# Study Guide: Substitutions in a Nanobody Against a Universal Stress Protein

The target is a universal stress protein from Anaerolineae; the sequence shown may be one domain of it.

Target: MIKKILVSLDGSQLAEKALPYAQLLAQKFEAELVLVRVLHLSSDFAGGIPGIGIVREQVIRERVEAKSYLDRVLLQLRSMRLSAHAIIMDVHPTAEAIVDLAAEEAVDLIVISTHGRSGLSRWIYGSVASKVLQYAPCPVFLVRASESAKRFAV

Starting nanobody: QVQLQESGGGLVQPGGSLRLSCAASGLTISYSLMSWYRQAPGKERELVATTLGSGIIIQYADSVKGRFTISRDNAKNTVSLQMNSLKPEDTAVYYCNLLRTYYDPISDYWGQGTQVTVSS

Structure prediction before any mutation:
Amino acid sequence: MIKKILVSLDGSQLAEKALPYAQLLAQKFEAELVLVRVLHLSSDFAGGIPGIGIVREQVIRERVEAKSYLDRVLLQLRSMRLSAHAIIMDVHPTAEAIVDLAAEEAVDLIVISTHGRSGLSRWIYGSVASKVLQYAPCPVFLVRASESAKRFAV
Amino acid sequence: QVQLQESGGGLVQPGGSLRLSCAASGLTISYSLMSWYRQAPGKERELVATTLGSGIIIQYADSVKGRFTISRDNAKNTVSLQMNSLKPEDTAVYYCNLLRTYYDPISDYWGQGTQVTVSS
């Protein structure tokens, strides 16, 4: 039975459209939500250049932003009396981190958006979603991040 | 309960090599930013090398680029620093650092350090 649901959140509006569906599923199954944010570093960094400490500062800044975002989501979920906790990871690639975490946490269901950045929802079956589908240790619930997702925002 | 234990320091002649190792316990390094720092006598601690995530991104200070190699072994929960072509300027206490990536507030974990001395 479904008792633990993983939701991947990258801080984008597209990833957030998966959250209402994960919330509904968690309510119906009385399941715990595991919120996952995987940090991405800017491609502006190159190995061996001045500013090696800039990479560490970026990681810290990204973590602070991710925590702030996840704190707001957790407060919202708590107000709905849902059981949830959050994990921030710096492991790349993102799909691999999601699959590994789902196995480590014994997750019963992964909820993710099928659409990535830029809103090219029709043409892009996100590389993260594709790899998660291929390697996930459990069922995957794919949410199309489109205008239709707004009808569930209550 | 997180502990970092460095090993592999010692005395070496200029041009020699040493391999430092840092064993982590209480936390898996798979989800952590791992770094080596060093502090020479009378100087401030400086960042030497960093390995990010799964080890795909690796960065070095200019002073050690081409001579030092950082690597991680997530299965053994260790990070290593291979130091080649050592110079007297590399003499320092070397510290392993782990930046926690859990949801909790950001925090650093430090080892106790291992001495590297490059002298004829």

Every structure and every binding effect here is a computational prediction; nothing was measured in the laboratory.

1. What is the effect on binding, of Tyr31 to Thr, Ser32 to Thr, Leu33 to Asn and Arg100 to Thr? Counting straight along each chain, the first three sit in the binder's CDR1 and the last in CDR3. Tyr31 packs against the target's Met89 and hydrogen-bonds to its Glu104. Leu33 lies on Arg56 and Val59, and the backbones of Ser32 and Leu33 bond to Asp90, that of Arg100 to Arg63. Negative, by prediction. The starting nanobody stays the working design. No reliable placement emerges for the new residues, but polar Asn33 is probably a poorer partner for Val59 than greasy Leu33.

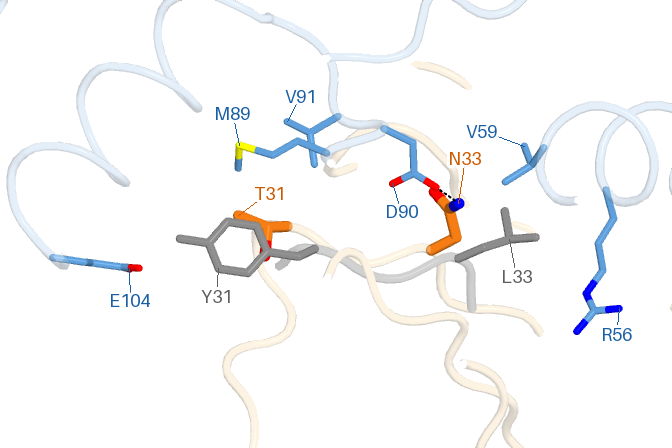
Close-up of Tyr31 to Thr and Leu33 to Asn, with the old side chains gray, the new ones orange and the target's residues, including Arg56, Val59, Met89 and Glu104, blue. The close-ups each come from a single predicted structure, whose polar contacts are dashed; a bond that most other predictions lack is treated as absent in the text.

2. Is the design with Tyr31 to Asp, Gly53 to Trp, Ile58 to Ser and Leu99 to Tyr better, worse or the same as the working design for binding the target? In CDR1, Tyr31 touches the target's Met89 and Glu104. In CDR2, Gly53 lies lightly against Asp90 and Val91, while Ile58 has no lasting contact. In CDR3, Leu99 sits near Arg56, Val59 and Ile60. Worse, the prediction says, and none of the four is kept. The model gives no dependable view of the new contacts. Trp is far bulkier than Gly, so crowding at position 53 is one possible cause.

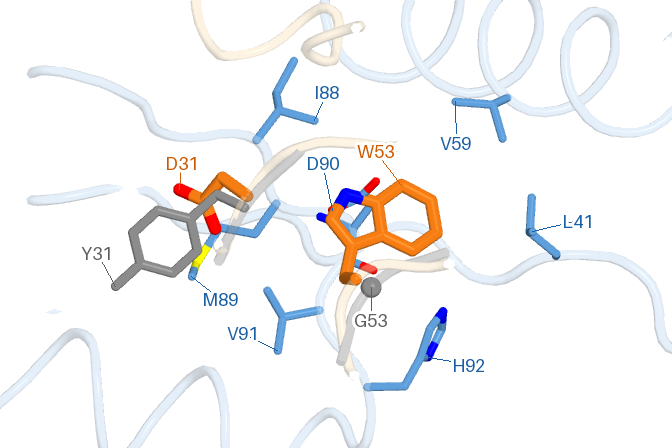
Close-up of Tyr31 to Asp and Gly53 to Trp, the variant laid onto the earlier design's pose, with target residues including Met89, Asp90, Val91 and His92.

3. What would you expect if Ser32 to Thr, Gly53 to Glu, Ser54 to Phe and Leu99 to Glu were applied together? Ser32 offers a backbone hydrogen bond to the target's Asp90. Gly53 is close to Asp90 and Val91, Ser54 grazes His92, and Leu99 lies near Arg56, Val59 and Ile60. Expect weaker binding, likely; the working design is unchanged. The new side chains cannot be placed with confidence. Glu53 would bring a negative charge near the target's Asp90, so repulsion may contribute.

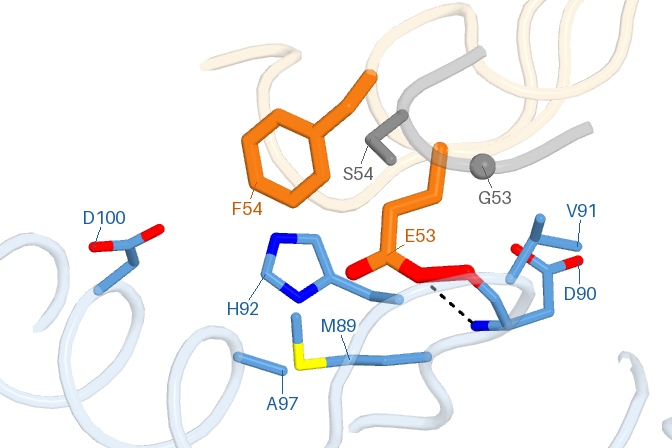
Close-up of Gly53 to Glu and Ser54 to Phe, with target residues including Asp90, Val91 and His92.

4. Relative to the working design, would Thr101 to Ile, Asp104 to Thr and Pro105 to Glu be expected to raise or lower binding? All three are in CDR3. Thr101 rests on the target's Asp90, the backbone of Asp104 hydrogen-bonds to Arg63, and Pro105 lies against Lys67. Lower it, most likely, so the trio is dropped. The predicted contacts are too uncertain to read. Thr104 lacks the negative charge that Asp104 holds near basic Arg63, which may matter, though the three changes are not separated.

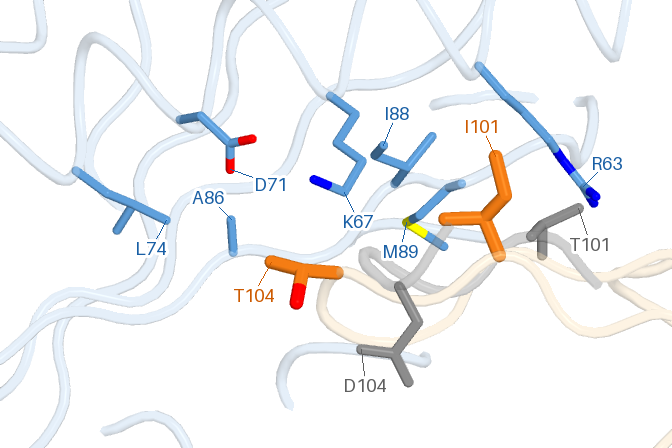
Close-up of Thr101 to Ile and Asp104 to Thr, with target residues including Arg63, Lys67, Ile88 and Met89.

5. Do Gly53 to Tyr, Gln59 to Trp and Tyr102 to Gln, taken together, reduce the binder's affinity for the target? In CDR2, Gly53 is near the target's Asp90 and Val91, and Gln59 packs against Ile52 and Val55. In CDR3, the backbone of Tyr102 hydrogen-bonds to Arg63. Yes, predicted affinity seems to decrease, and the working design stands. No trustworthy arrangement is found for the new residues. Two large aromatic rings now replace smaller residues in CDR2, and they may not fit there.

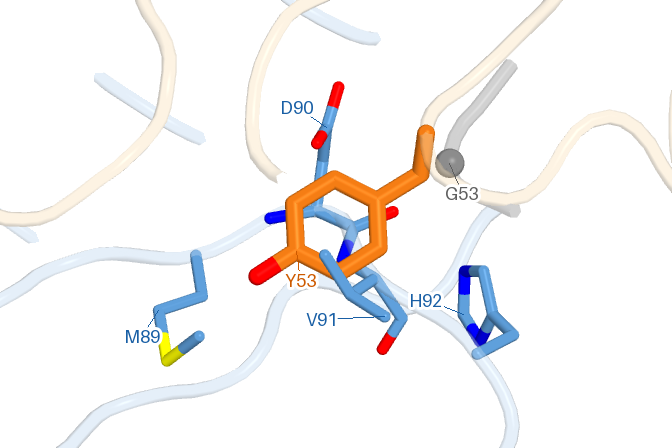
Close-up of Gly53 to Tyr, the variant laid onto the earlier design's pose, with target residues Met89, Asp90, Val91 and His92.

6. After Tyr31 to Ser, Tyr103 to Arg, Asp104 to Glu and Asp108 to Tyr, how well does this binder bind? Tyr31 touches the target's Met89 and Glu104. Tyr103, in CDR3, packs among Lys67, Leu70, Asp71, Leu74 and Ala86 and hydrogen-bonds to Asp71. The backbone of Asp104 bonds to Arg63, and Asp108 forms a salt bridge with Arg56. Probably less well than before, by prediction; nothing is carried forward. The new contacts remain unresolved. Tyr108 has no charge to pair with Arg56, which could be part of the loss.

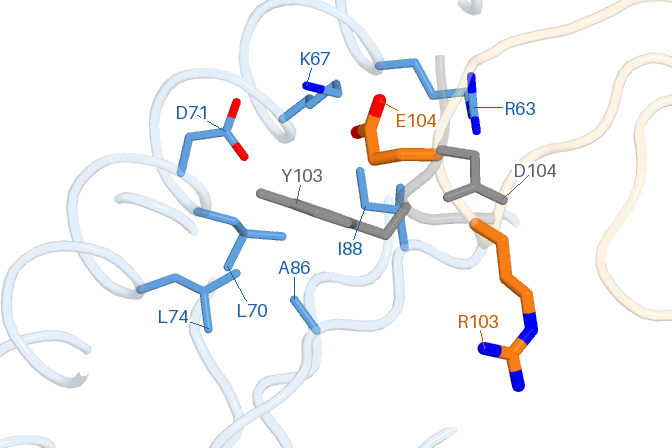
Close-up of Tyr103 to Arg and Asp104 to Glu, the variant laid onto the earlier design's pose, with target residues including Arg63, Lys67 and Asp71.

7. What do Leu52 to Gly, Asn97 to Arg and Asp104 to Asn do to binding? Leu52, in CDR2, packs against the target's Leu41 and Val59. In CDR3, Asn97 hydrogen-bonds to Arg56, and the backbone of Asp104 bonds to Arg63. Negative, as predicted, and the working design is retained. The model cannot settle where the new residues go. Gly52 has no side chain to cover the greasy Leu41 and Val59, a plausible contributor among the three changes.

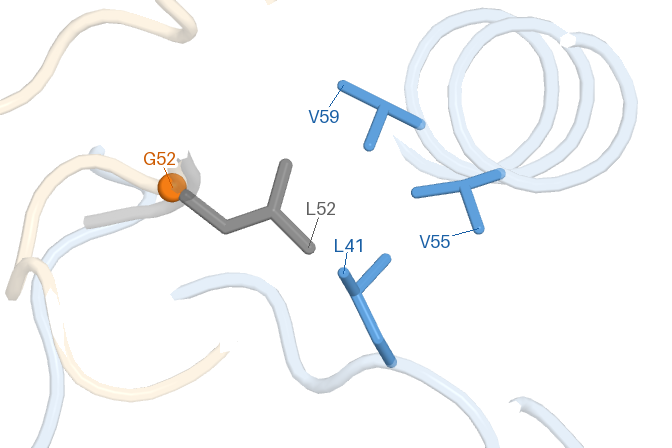
Close-up of Leu52 to Gly, the variant laid onto the earlier design's pose, with target residues Leu41, Val55 and Val59.

8. Is the variant with Thr101 to Arg, Tyr103 to Arg and Asp108 to Lys better, worse or the same as the working design? These CDR3 residues touch different parts of the target: Thr101 rests on Asp90, Tyr103 packs around Lys67 and Leu70 and bonds to Asp71, and Asp108 makes a salt bridge with Arg56. Worse, according to the prediction, and the substitutions are discarded. Their new contacts are not clearly defined. The design gains positive charge where the target already presents Arg56, Arg63 and Lys67, so repulsion is a reasonable suspect.

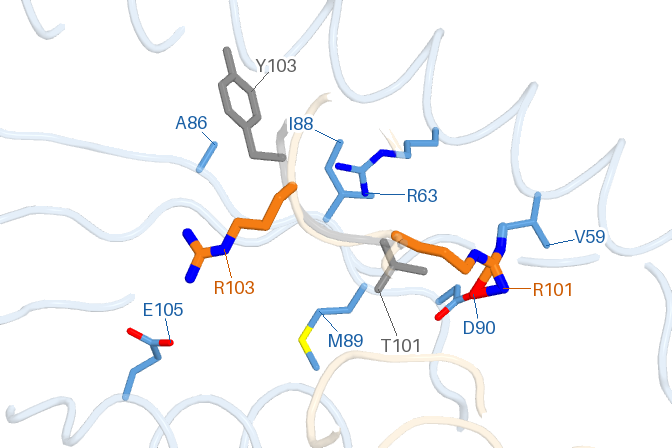
Close-up of Thr101 to Arg and Tyr103 to Arg, with target residues including Arg63, Ile88, Met89 and Asp90.

9. What would you expect from Ile106 to Leu alone? This CDR3 residue packs against the target's Ile60 and Arg63. Expect roughly unchanged binding, on the prediction; the working design keeps Ile106. The model offers no firm position for Leu106. Ile and Leu are both greasy and equal in size, which probably explains why the exchange matters little.

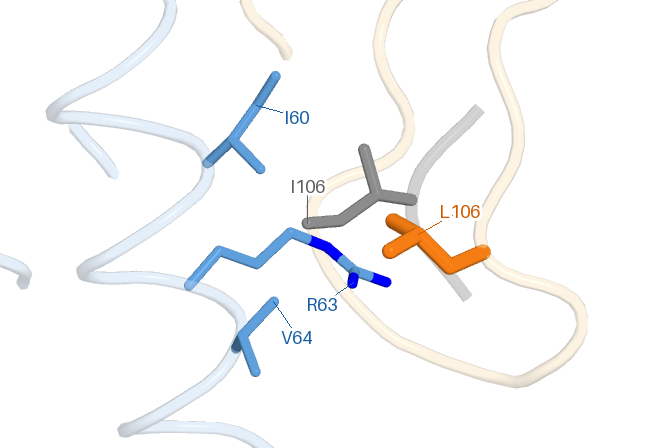
Close-up of Ile106 to Leu, with target residues Ile60, Arg63 and Val64.

10. Would Ser32 to Arg, Tyr103 to Ser and Ile106 to Arg be expected to raise or lower binding? The backbone of Ser32 hydrogen-bonds to the target's Asp90, Tyr103 packs around Lys67 and Leu70 and bonds to Asp71, and Ile106 lies on Ile60 and Arg63. Raise it, most likely. All three predicted improvements in sequence are carried forward as a set, with no single one credited. Arg32 now comes lightly against Ile87, Ile88 and Asp90, while Ser103 and Arg106 have no lasting contact. Elsewhere, Leu99 packs against Arg63, and Tyr102 reaches Lys67 and Asp71, but Thr101 loses Asp90. Arg32's positive charge near Asp90 may help.

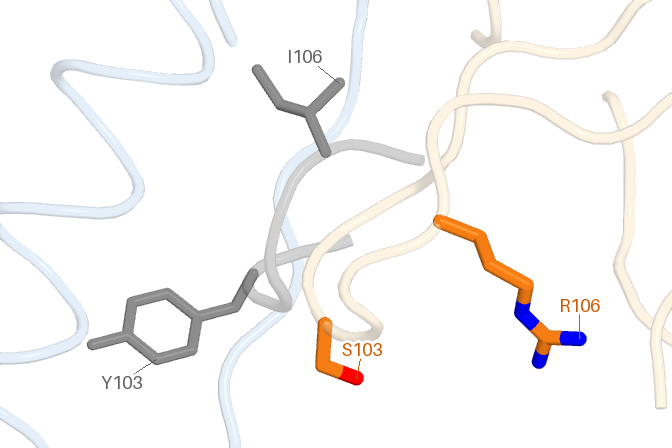
Close-up of Tyr103 to Ser and Ile106 to Arg, the old binder laid onto the new pose, with no target residue close enough to be drawn.

11. Does Asp104 to Thr, made alone, reduce the binder's affinity for the target? In the working design, which now holds Arg32, Ser103 and Arg106, Asp104 has no lasting target contact. Yes, predicted affinity seems to decrease, and by a large margin, so Asp104 stays. Thr104 has no dependable placement. The contacts do not explain so large an effect; all that is certain is that a negative charge is gone.

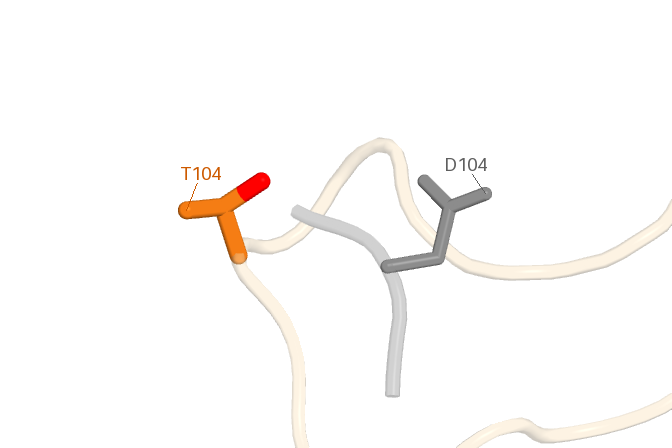
Close-up of Asp104 to Thr, the variant laid onto the earlier design's pose, with no target residue close enough to be drawn.

12. After Thr50 to Glu, Thr101 to Ile, Tyr102 to Gln and Arg106 to Leu, how well does this binder bind? Thr50, in CDR2, lies near the target's Ile52, and Thr101 near Arg63 and Ile88. Tyr102 packs against Lys67, Leu70, Leu74, Ala86 and Ile88 and bonds to Asp71; Arg106 has no lasting contact. Probably better than before, by prediction, and all four join the working design. The pose shifts. Glu50 packs against Ile52 and hydrogen-bonds to the backbone of Gly53, Gln102 bonds to the backbone of Ile88, and Leu106 covers Ile60 and Arg63. Ile101 packs among Leu39, Arg63, Ile88, Met89 and Asp90, and its backbone bonds to Arg63. Tyr31 gives up its contacts with Met89, Asp90 and Ala97. Ile101's greasy side chain probably suits Leu39, Ile88 and Met89, but the four effects are not separated.

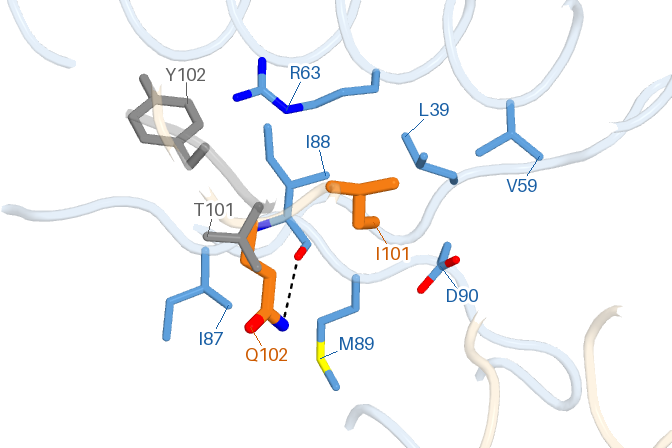
Close-up of Thr101 to Ile and Tyr102 to Gln, with target residues including Leu39, Arg63, Ile88 and Met89.

13. What is the effect, of Tyr31 to Phe, Ile56 to Trp and Gln59 to Thr? Tyr31 now packs against the target's His92 and hydrogen-bonds to Glu96. Ile56, in CDR2, has no lasting contact, and Gln59 lies on Pro50 and Ile52. Neutral, by prediction, and the working design is left as it was. Phe31 keeps His92 and adds Pro93 but drops the bond to Glu96. Trp56 gains Val91, and Thr59 holds the same two partners as Gln59. Small gains and losses may cancel.

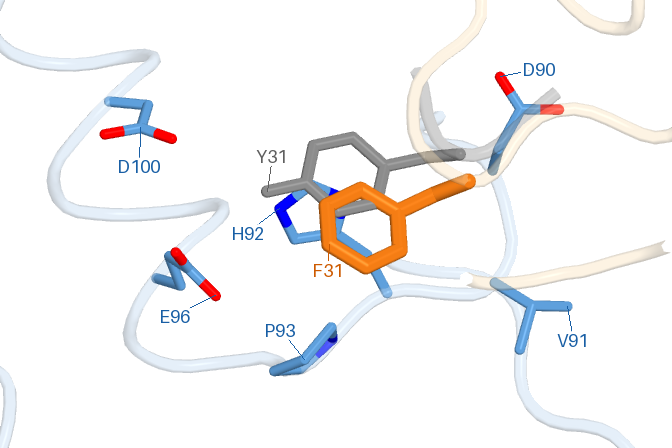
Close-up of Tyr31 to Phe, with target residues including His92, Pro93 and Glu96.

14. Is the variant with Leu33 to Gln, Glu50 to Thr, Asp104 to Thr and Pro105 to Asp better, worse or the same as the working design? Leu33 packs against the target's Arg56. Glu50 touches Ile52 and bonds to the backbone of Gly53. Asp104 now packs against Lys67 and forms a salt bridge with it, and Pro105 lies near Arg63. Far worse, it is predicted, and all four are rejected. The new residues have no reliable placement. Uncharged Thr104 cannot form the salt bridge to Lys67, a likely contributor, though the four changes came together.

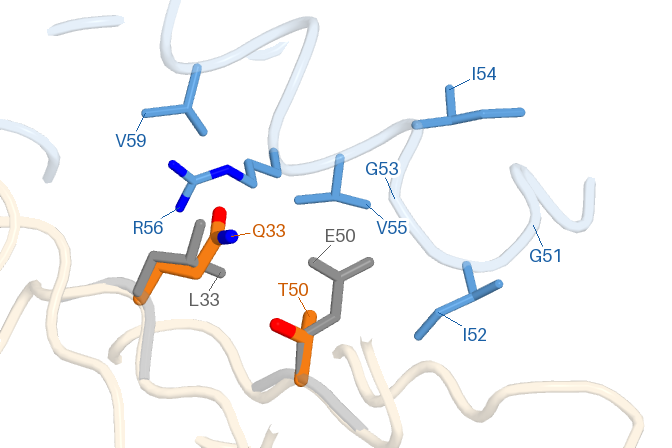
Close-up of Glu50 to Thr and Leu33 to Gln, the variant laid onto the earlier design's pose, with target residues including Ile52, Gly53, Arg56 and Val59.

15. What would you expect if Asn97 to Asp, Ile101 to Asp and Leu106 to Ile were applied? Asn97 is near the target's Arg56. Ile101 packs among Leu39, Arg63, Ile88, Met89 and Asp90, with a backbone bond to Arg63, and Leu106 covers Ile60 and Arg63. Expect weaker binding, likely; the working design does not change. Asp97 forms a salt bridge with Arg56, and Asp101 forms one with Arg63 while keeping the backbone bond. Ile106 packs against Ile60 and Val64. Tyr31 trades His92 for Asp90, Ala97 and Asp100, and Ser103 loses its backbone bond to Arg63. The new salt bridges probably do not repay the greasy packing lost at position 101.

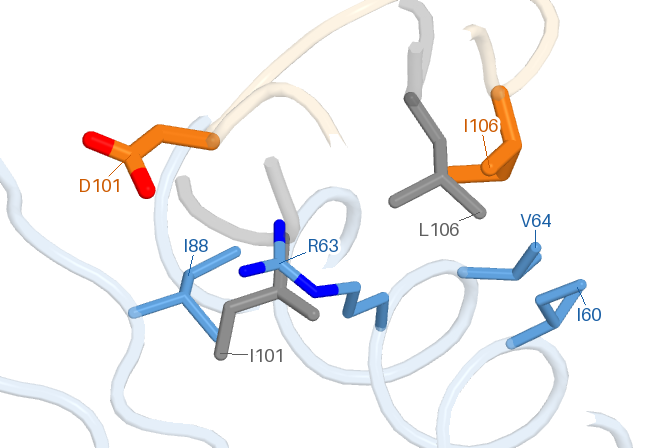
Close-up of Ile101 to Asp and Leu106 to Ile, the old binder laid onto the new pose, with target residues Ile60, Arg63, Val64 and Ile88.

16. Would Ile56 to Met, Leu99 to Pro and Ile101 to Tyr be expected to raise or lower binding? Ile56 has no lasting target contact, Leu99 packs against the target's Val59, and Ile101 sits among Leu39, Arg63, Ile88, Met89 and Asp90. Lower it, most likely, and by a large predicted margin; Ile56, Leu99 and Ile101 remain. The binder adopts a different pose. Met56 and Pro99 have no lasting contact, while Tyr101 packs against Lys67, Ala86 and Ile88 and shares a backbone-to-backbone bond with Ala86. Tyr is larger than Ile and may not fit the same site.

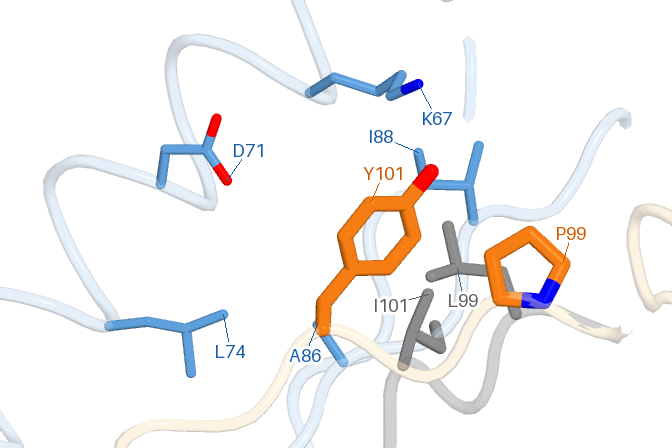
Close-up of Ile101 to Tyr and Leu99 to Pro, the old binder laid onto the new pose, with target residues including Lys67, Ala86 and Ile88.

17. Does Ser103 to Glu, made alone, reduce the binder's affinity for the target? In the working design, the backbone of Ser103 hydrogen-bonds to the target's Arg63. No, predicted affinity seems to increase, and Glu103 is carried forward. The backbone bond remains. Nearby, Gln102 gains a bond to Asp90, and Asp104 adds a salt bridge with Arg63. Glu103's own side chain shows no lasting contact, but its negative charge may suit a surface rich in Arg63 and Lys67.

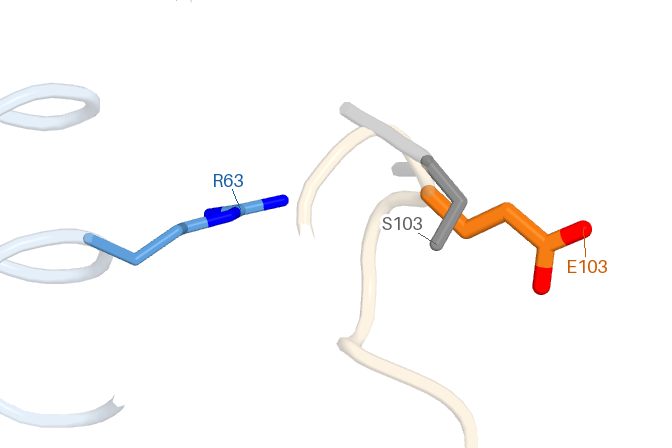
Close-up of Ser103 to Glu, with the target's Arg63.

18. After Ser54 to Gly, Asp104 to Thr and Pro105 to Glu, how well does this binder bind? Ser54 and Pro105 have no lasting target contact, while Asp104 forms salt bridges with the target's Arg63 and Lys67 and packs against Lys67. Probably much less well than before, by prediction, so the working design stays. Thr104 packs against Lys67, Ala86 and Ile88, and Glu105 makes a salt bridge with Lys67. Leu99 gains Arg56 and Glu103 a backbone-to-backbone bond with Ile88, but Ile57 loses Val55, Gln59 loses Pro50, and Ile101 loses its backbone bond to Arg63. Glu105's one salt bridge probably does not replace Asp104's two.

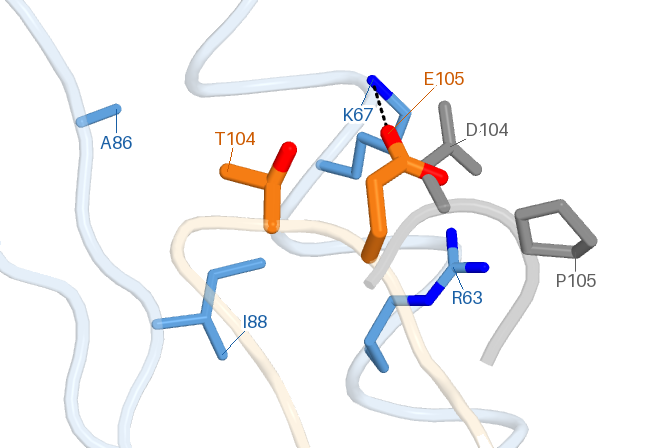
Close-up of Asp104 to Thr and Pro105 to Glu, the old binder laid onto the new pose, with target residues Arg63, Lys67, Ala86 and Ile88.

The best design overall is the one that gained Glu103. It differs from the start by Arg32, Glu50, Ile101, Gln102, Glu103 and Leu106, and is predicted to bind far better, through an interface modelled with moderate confidence.

Final nanobody: QVQLQESGGGLVQPGGSLRLSCAASGLTISYRLMSWYRQAPGKERELVAETLGSGIIIQYADSVKGRFTISRDNAKNTVSLQMNSLKPEDTAVYYCNLLRIQEDPLSDYWGQGTQVTVSS

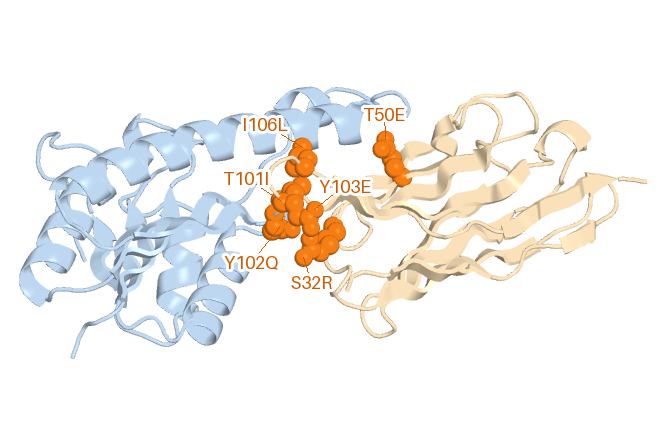
The whole final complex, with the target pale blue, the binder pale orange and the side chains that differ from the start shown as orange spheres.

What does this target want from a binder? The predictions favor negative charge in CDR3 facing the target's Arg56, Arg63 and Lys67. Asp104 is the clearest case: Thr alone costs a great deal, and Glu and Asn appear only in weaker combinations. Glu103 improves on Ser by itself, whereas Arg103 appears only in weaker sets. Asp108 pairs with Arg56, and the sets that replace it with Tyr or Lys fare worse.

They also favor greasy side chains at two CDR3 positions. Ile101 suits Leu39, Ile88 and Met89; Arg, Asp and Tyr there all come in weaker sets, though so does one early use of Ile. Leu106 covers Ile60, with Ile a near equal in the start, but Arg106 also belonged to an improved set, so this position looks forgiving.

In CDR1 and CDR2, Leu33 and Leu52 are best left greasy, Glu50 can bond to the backbone of Gly53, and Arg32 can pair with Asp90, although none of these was tested alone. An aromatic residue at position 31 seems sufficient, since Phe does about as well as Tyr in its set. The predictions advise against bulk or negative charge at Gly53, acids in place of Pro105, and added positive charge facing the target's basic residues. Most of these cautions rest on combined changes, so they remain provisional.